A nanobody against an archaeal MoaD/ThiS family protein

The target is a MoaD/ThiS family protein from a Nitrososphaeria archaeon, one of a group of small, ubiquitin-like sulfur carriers.

Target sequence: MVSRVLIVQLYGHLRRDASSQYLEIRLGEKKPLIAALNLLPESVRRQILDERGGIRPGFLILVNDVDARTVHGYEVEVSDSDRIVIVPMIHGGGN

Starting nanobody: QVQLQESGGGLEQPGGSLRLSCATSGVTFSLELVGWYRQAPGKQRELVATFFGDGRTKYADFVEGRFTISRDNAKNTVYLQMNGLRPEDTAVYYCHAVFLVPETEEALPYWGQGTQVTVSS

This is the structural model for those sequences.
Amino acid sequence: MVSRVLIVQLYGHLRRDASSQYLEIRLGEKKPLIAALNLLPESVRRQILDERGGIRPGFLILVNDVDARTVHGYEVEVSDSDRIVIVPMIHGGGN
Amino acid sequence: QVQLQESGGGLEQPGGSLRLSCATSGVTFSLELVGWYRQAPGKQRELVATFFGDGRTKYADFVEGRFTISRDNAKNTVYLQMNGLRPEDTAVYYCHAVFLVPETEEALPYWGQGTQVTVSS
Repeated sequence: MVSRVLIVQLYGHLRRDASSQYLEIRLGEKKPLIAALNLLPESVRRQILDERGGIRPGFLILVNDVDARTVHGYEVEVSDSDRIVIVPMIHGGGN
Repeated sequence: QVQLQESGGGLEQPGGSLRLSCATSGVTFSLELVGWYRQAPGKQRELVATFFGDGRTKYADFVEGRFTISRDNAKNTVYLQMNGLRPEDTAVYYCHAVFLVPETEEALPYWGQGTQVTVSS
């Protein structure tokens, strides 16, 4: 059995070189979404999280295909084997 | 601009069938995914099924093979065929569509206004 990891898949400007569009993070245990995002490399984290640790506006974040903001208000936990997709939104997107 | 229109809800007997439709209009971008969600009174909205732009599908465990999600590309419509309906399937069903701009990989997410499904007990 290969080790289970959280997959964080990045789109748009978040993957500047396109050589890899995802990151693997081993959590070890279930964590709140925000805590998991804080484990991202600084260059990515700074684009997604503000100085207070909150998620910046302008991103769609899917946790296992679920729109985390709309369904959970970002109040959701993630674990190894889960998948987070982070996509920049066009200014003024739907909803 | 972009509009999502759900339809096909209604009242059914246990064991019956309904087909929900999620039609999109005003879109020139590629579809990344469409998710059907449902929300019963007093409960959280929950994912039922997802159709991905590459043709893959996924279903919540509670579907137990009773529902099928599909797409008619010519009509820009995603369907949820619901068979073997149960009283616990009673909920408002919402369509969530995400489109991507190919050049920038930026998302355009949209939610429909919902369609009521009621299965008599």

Numbering runs sequentially along each chain, without an antibody scheme. The target's site combines hydrophobic strand residues (Leu60, Val87, Pro88) with loops bearing Tyr11, Asp65, Asp67 and Ile90, and a helix bearing Arg15. The binder meets it with all three CDR loops and some framework.

Every structure and every effect on binding here is computed, not measured. Each variant carries substitutions in the binder and is compared with the template, the best design so far.

Does His96Lys/Glu105Asp hurt or help binding?

Result: It hurts, by prediction. In CDR3, Lys96 forms a salt bridge with the target's Asp67, where histidine only packed. Asp105 still engages the target's Tyr11, Gly12 and Arg15. Elsewhere, binder Ala107 gains target Met89 but loses Leu60, and binder Tyr37 loses target Val71. An added salt bridge need not improve the whole interface.

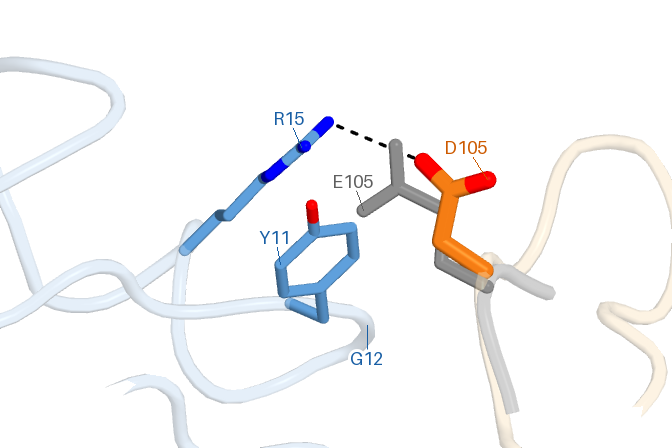
Glu105Asp beside target Tyr11, Gly12 and Arg15, with the old side chain gray, the new one orange and target residues blue. In every panel, a dashed line is a polar contact in that particular model; the text goes by what most predictions agree on, which may be fewer bonds.

Would the binder bind better or worse after Lys58Phe?

Result: Much worse, the model suggests. Lys58 in CDR2 makes a salt bridge with the target's Asp65, which an uncharged ring cannot replace. The variant has no reliable binding pose, so the lost charge pairing is an inferred cause.

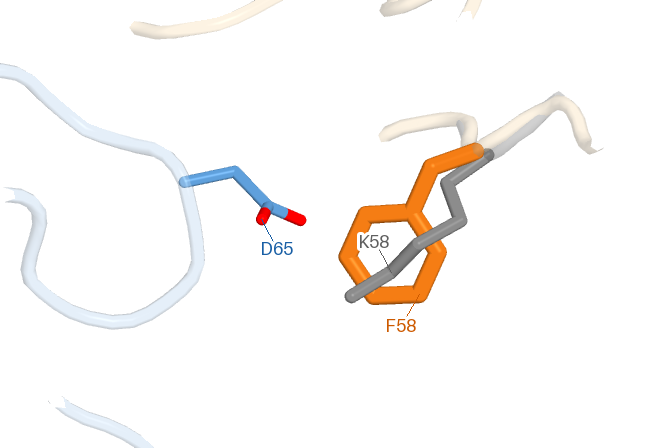
Lys58Phe, laid onto the template's pose, with target Asp65.

If we introduce Ala107Trp, should we expect improvement?

Result: No, expect a steep decline. Ala107 in CDR3 lies against the target's Leu60 and Val87, while its backbone hydrogen-bonds to those of Pro88 and Ile90. Such close pairing probably leaves no room for an indole, and the model cannot place this variant with confidence.

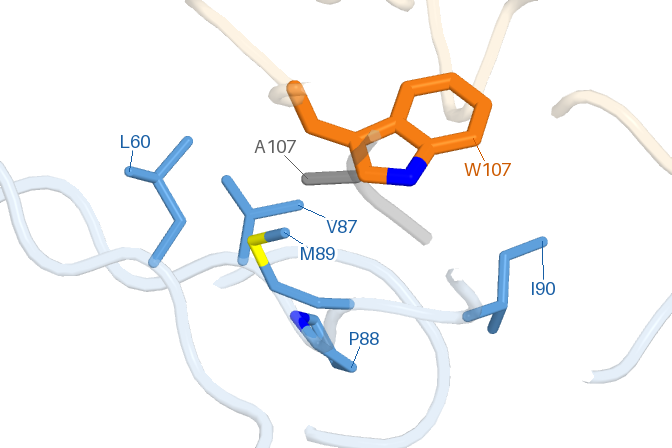
Ala107Trp among target Leu60, Val87, Pro88, Met89 and Ile90.

Does the Leu100Arg variant retain less affinity than the template?

Result: Yes, far less is predicted. Leu100 in CDR3 rests on the ring of the target's Tyr11. With arginine, no dependable complex emerges, perhaps because a long, charged side chain suits this hydrophobic contact poorly.

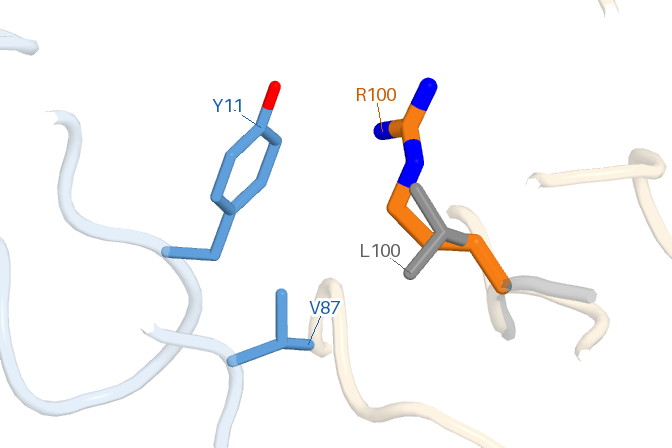
Leu100Arg near target Tyr11 and Val87.

Is Glu105Tyr/Leu108His a neutral change?

Result: No, it is computed to be highly detrimental, and the pose becomes uncertain. Tyrosine cannot keep Glu105's salt bridge to the target's Arg15, and histidine puts a polar ring where Leu108 lay against the target's Ile90. Either could be responsible.

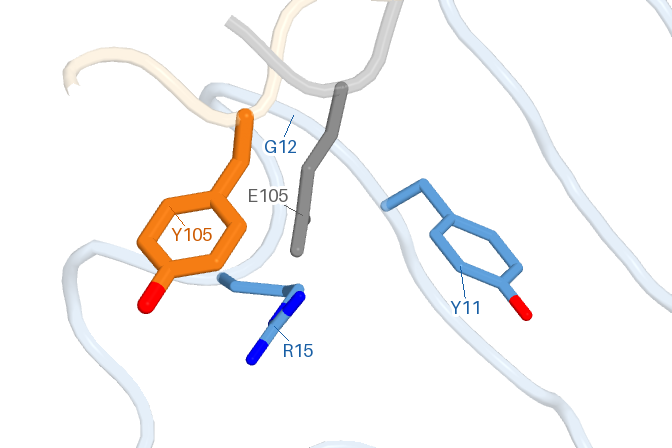
Glu105Tyr with target Tyr11, Gly12 and Arg15.

Does Ala107Met help or hurt?

Result: It hurts badly in the prediction. Methionine is slimmer and more flexible than tryptophan, yet it too yields no trustworthy pose. Together these variants suggest that the binder needs a small residue here to bring its backbone up to the target's Pro88 and Ile90.

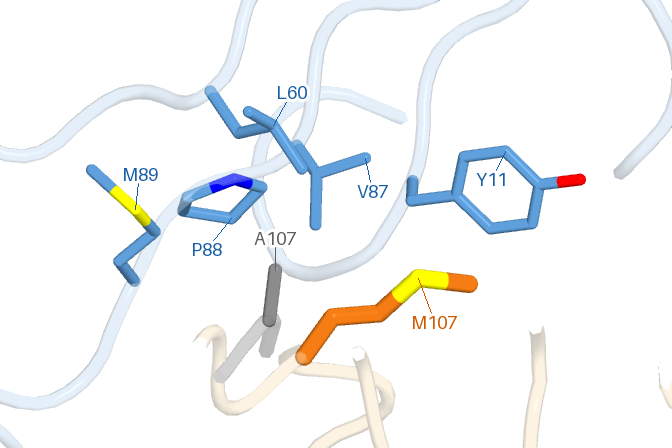
Ala107Met among target Tyr11, Leu60, Val87, Pro88 and Met89.

Would binding be better or worse with Val101Phe?

Result: Far worse, as modelled. Val101 in CDR3 touches the target's Ile90. Phenylalanine is also hydrophobic, but the model finds no convincing fit for it. The ring may crowd the contact or disturb the loop.

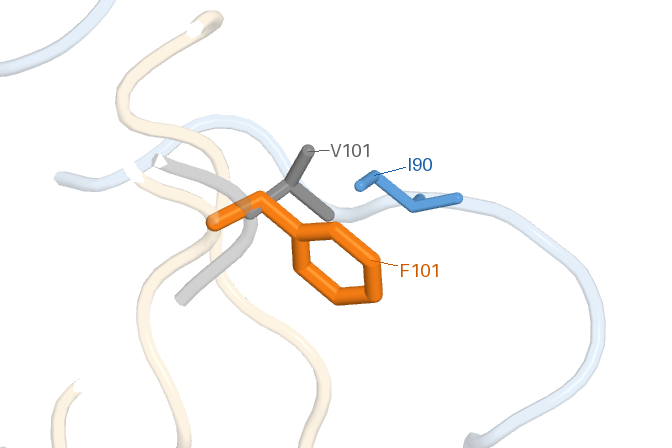
Val101Phe beside target Ile90.

Should we expect Glu106Leu/Pro109Met to improve the binder?

Result: No, expect a sharp drop. In CDR3, Glu106 lies against the target's Pro88 and Ile90, and Pro109 against Met89. Hydrophobic replacements look reasonable for such neighbors, yet no firm pose is found. The original contacts do not explain why.

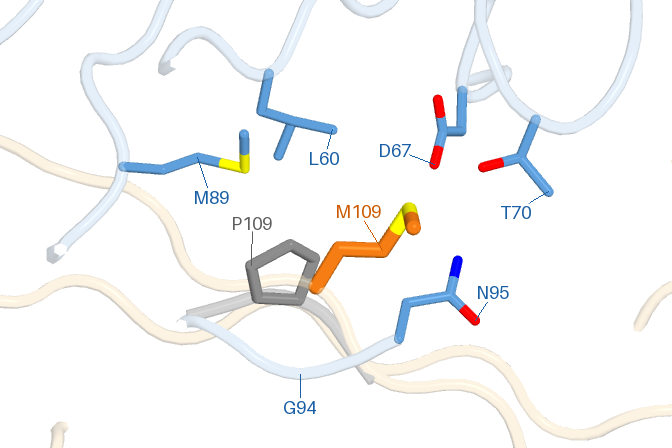
Pro109Met, laid onto the template's pose, near target Leu60, Asp67, Thr70 and Met89.

Does Lys58Tyr/Leu100Ile leave less affinity than the template has?

Result: Yes, much less, by computation, and the binder's placement is unresolved. Tyrosine lacks the charge that paired with the target's Asp65, and isoleucine reshapes the side chain that met Tyr11. The earlier Lys58Phe makes the lost lysine a suspect, though isoleucine may contribute.

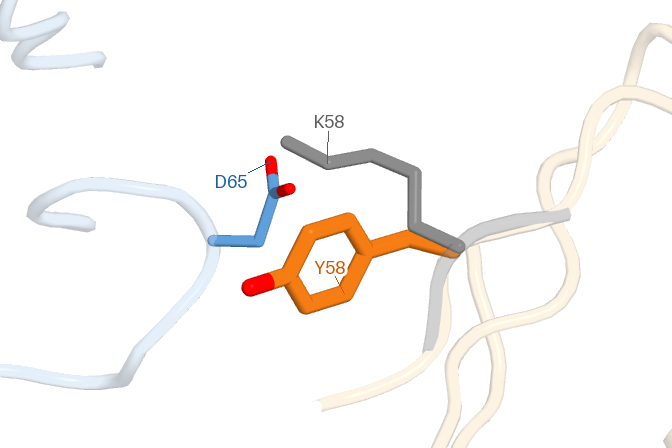
Lys58Tyr, laid onto the template's pose, with target Asp65.

Is Glu32Phe neutral for binding?

Result: No, it is predicted to be beneficial. Glu32 in CDR1 hydrogen-bonds to the target's Tyr11. Phenylalanine gives up that bond but packs against Tyr11, Val85 and Val87. Covering this hydrophobic patch with a ring seems worth more than the polar contact. This variant becomes the template.

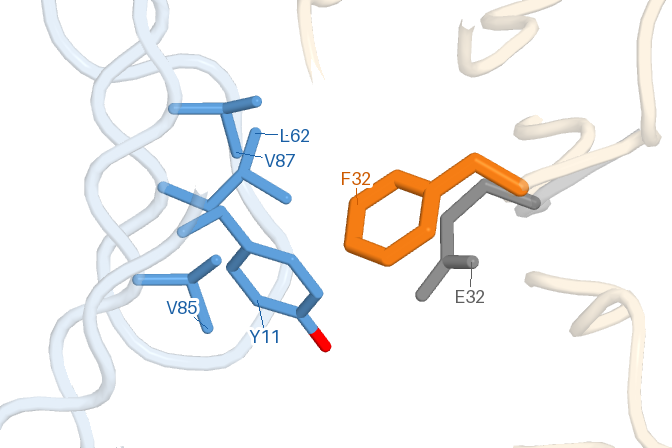
Glu32Phe with target Tyr11, Leu62, Val85 and Val87.

Does Glu105Asp on its own hurt or help?

Result: It is modelled to hurt. Aspartate keeps the contact with the target's Tyr11 and the salt bridge to Arg15, but bonds to Gly12 through its own backbone. Being a carbon shorter, it may reach these partners less comfortably. It could therefore account for some of the decline seen alongside His96Lys.

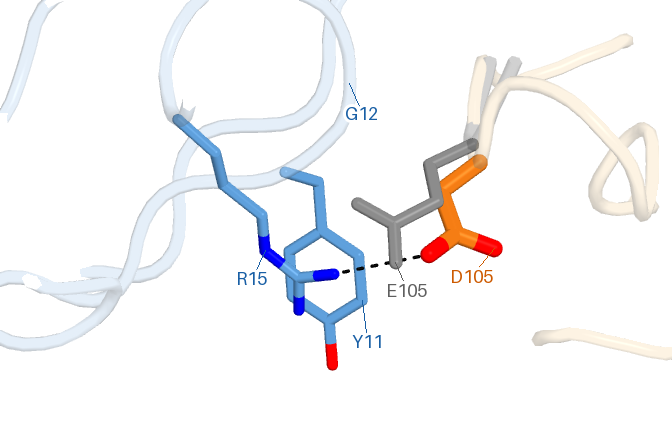
Glu105Asp beside target Tyr11, Gly12 and Arg15.

Would the binder do better or worse after Phe32Leu?

Result: Much worse, according to the model. Leucine still touches the target's Tyr11 but no longer reaches Val85 or Val87. Hydrophobicity alone appears insufficient, and the size and flat shape of the ring probably matter.

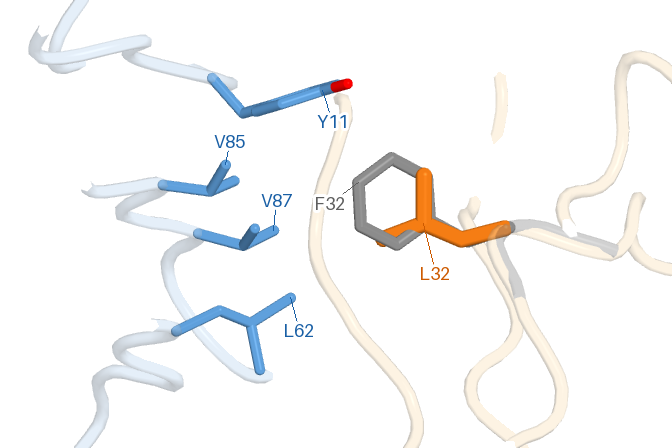
Phe32Leu with target Tyr11, Leu62, Val85 and Val87.

If we introduce Thr50Ile/Pro109Ser, should the binder improve?

Result: Yes, improvement is expected. Thr50 in CDR2 only grazes the target's Asp65, whereas the larger isoleucine packs against it. Ser109 mostly gives up proline's contact with the target's Met89, but may let the loop relax. Neither can be credited alone, and both enter the template.

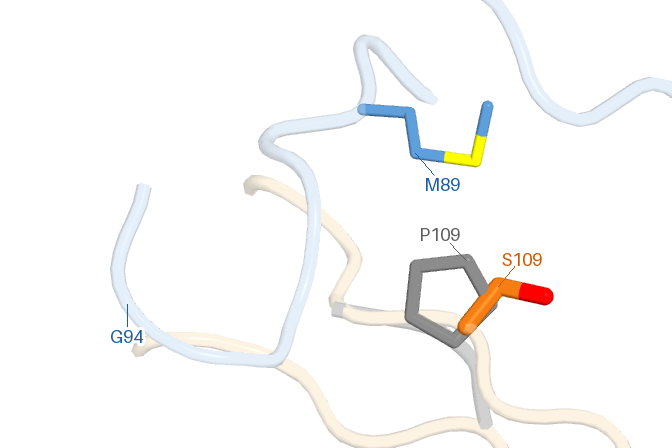
Pro109Ser near target Met89 and Gly94.

Does the Leu33Gly/Glu106Ala variant retain less affinity?

Result: Yes, the prediction is far less, with no credible pose. Leu33 in CDR1 only brushes the target's Leu62 and Asp65, but glycine could loosen the loop next to Phe32. Alanine trims the side chain that lay on the target's Ile90. The effects cannot be separated.

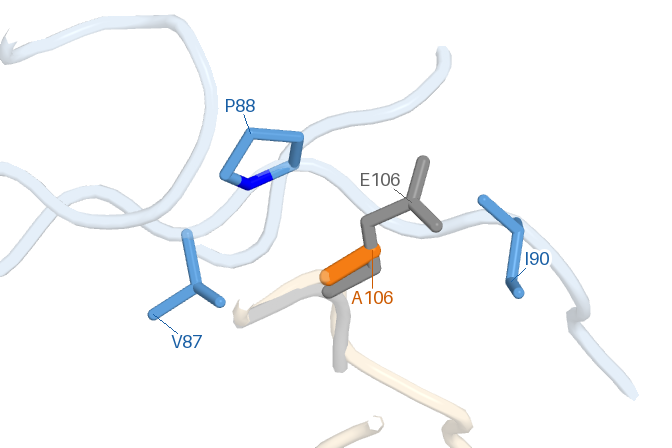
Glu106Ala near target Val87, Pro88 and Ile90.

Is Phe29Gly/Tyr110Arg a neutral change?

Result: No, it is computed to be beneficial. Position 29 in CDR1 has no lasting target contact before or after. Tyr110 in CDR3 has none either, but arginine hydrogen-bonds to the backbone of the target's Gly93 and packs against Asn95. Binder Ser109 and Trp111 also gain hydrogen bonds to Gly93 and Asn95, respectively. Engaging this C-terminal tail is the likely benefit, though Gly29 may contribute. Both are carried forward.

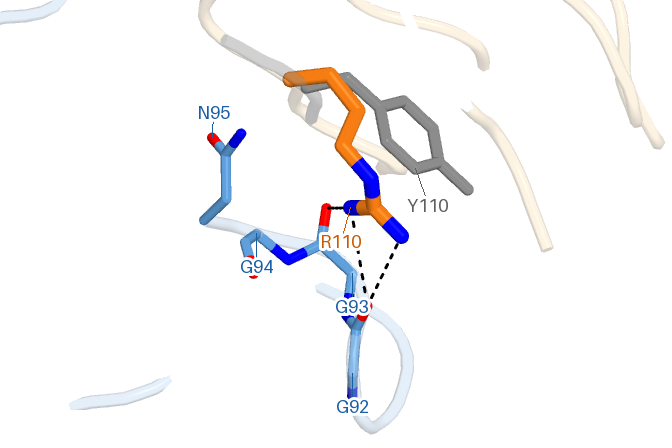
Tyr110Arg beside target Gly92, Gly93, Gly94 and Asn95.

Does Phe32Asp/Glu106Thr help or hurt binding?

Result: It is predicted to hurt. Asp32 leaves the target's Tyr11 and Val85 and barely reaches Leu62, while Thr106 keeps the contacts with Pro88 and Ile90. Other contacts shift, with binder Leu100 losing Tyr11 and binder His96 and Trp111 losing their packing on Asp67. Removing the ring is a plausible cause, though the contacts do not explain why the drop is milder than with Phe32Leu.

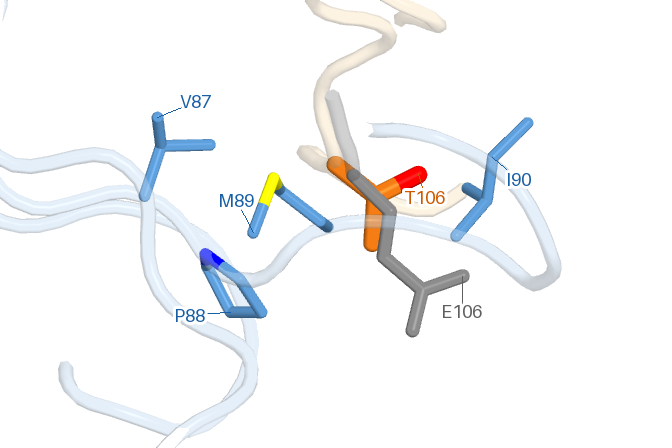
Glu106Thr with target Val87, Pro88, Met89 and Ile90.

Would binding be better or worse after Leu100Gln/Arg110His?

Result: Worse, in the model. Gln100 still rests on the target's Tyr11, but His110 makes no stable contact, and the bonds from binder Ser109 and Trp111 to the tail disappear. This fits the idea that arginine's reach secures the tail, although glutamine may share the blame.

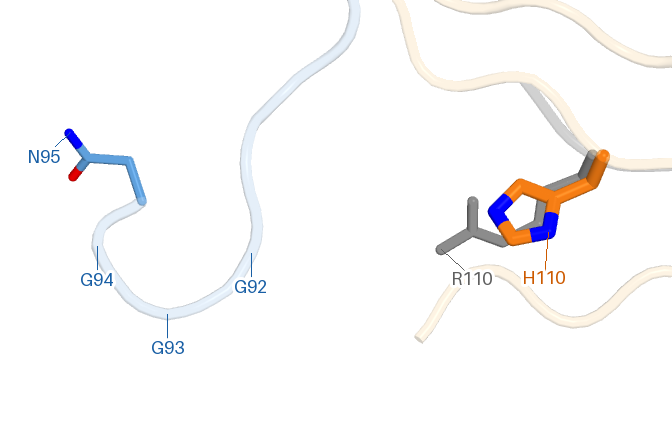
Arg110His beside target Gly92, Gly93, Gly94 and Asn95.

The best design is thus Phe29Gly/Glu32Phe/Thr50Ile/Pro109Ser/Tyr110Arg. It is predicted to bind far better than the starting nanobody, with a confidently modelled interface.

Final sequence: QVQLQESGGGLEQPGGSLRLSCATSGVTGSLFLVGWYRQAPGKQRELVAIFFGDGRTKYADFVEGRFTISRDNAKNTVYLQMNGLRPEDTAVYYCHAVFLVPETEEALSRWGQGTQVTVSS

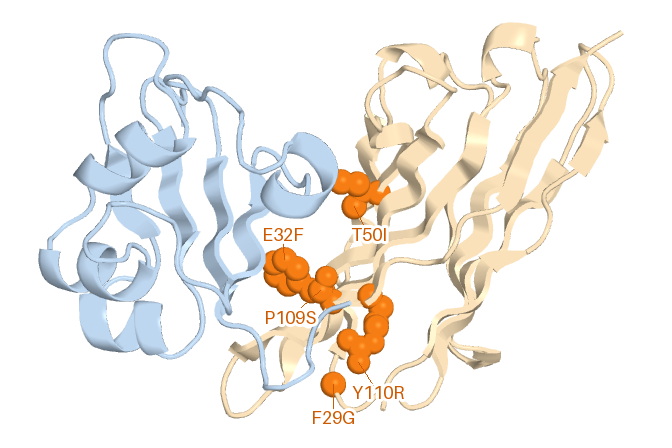
The final complex, with the target pale blue, the binder pale orange and side chains that differ from the start as orange spheres.

What does this target want from a binder? The predictions favor an aromatic ring at binder position 32, covering the target's Tyr11 and Val85, with Leu100 also against Tyr11. They favor Lys58 opposite the target's Asp65, and the full length of Glu105 opposite Arg15. Position 107 should stay small, so that its backbone can pair with the target's Pro88 and Ile90, flanked by binder Glu106 and Leu108. Arg110 appears to suit the target's tail at Gly93 and Asn95, although it, like Gly29, Ile50 and Ser109, is supported only by paired substitutions.

The predictions argue against bulk at binder positions 101 and 107, arginine at 100, an aromatic in place of Lys58, a shorter acid at 105, and giving up the ring at 32.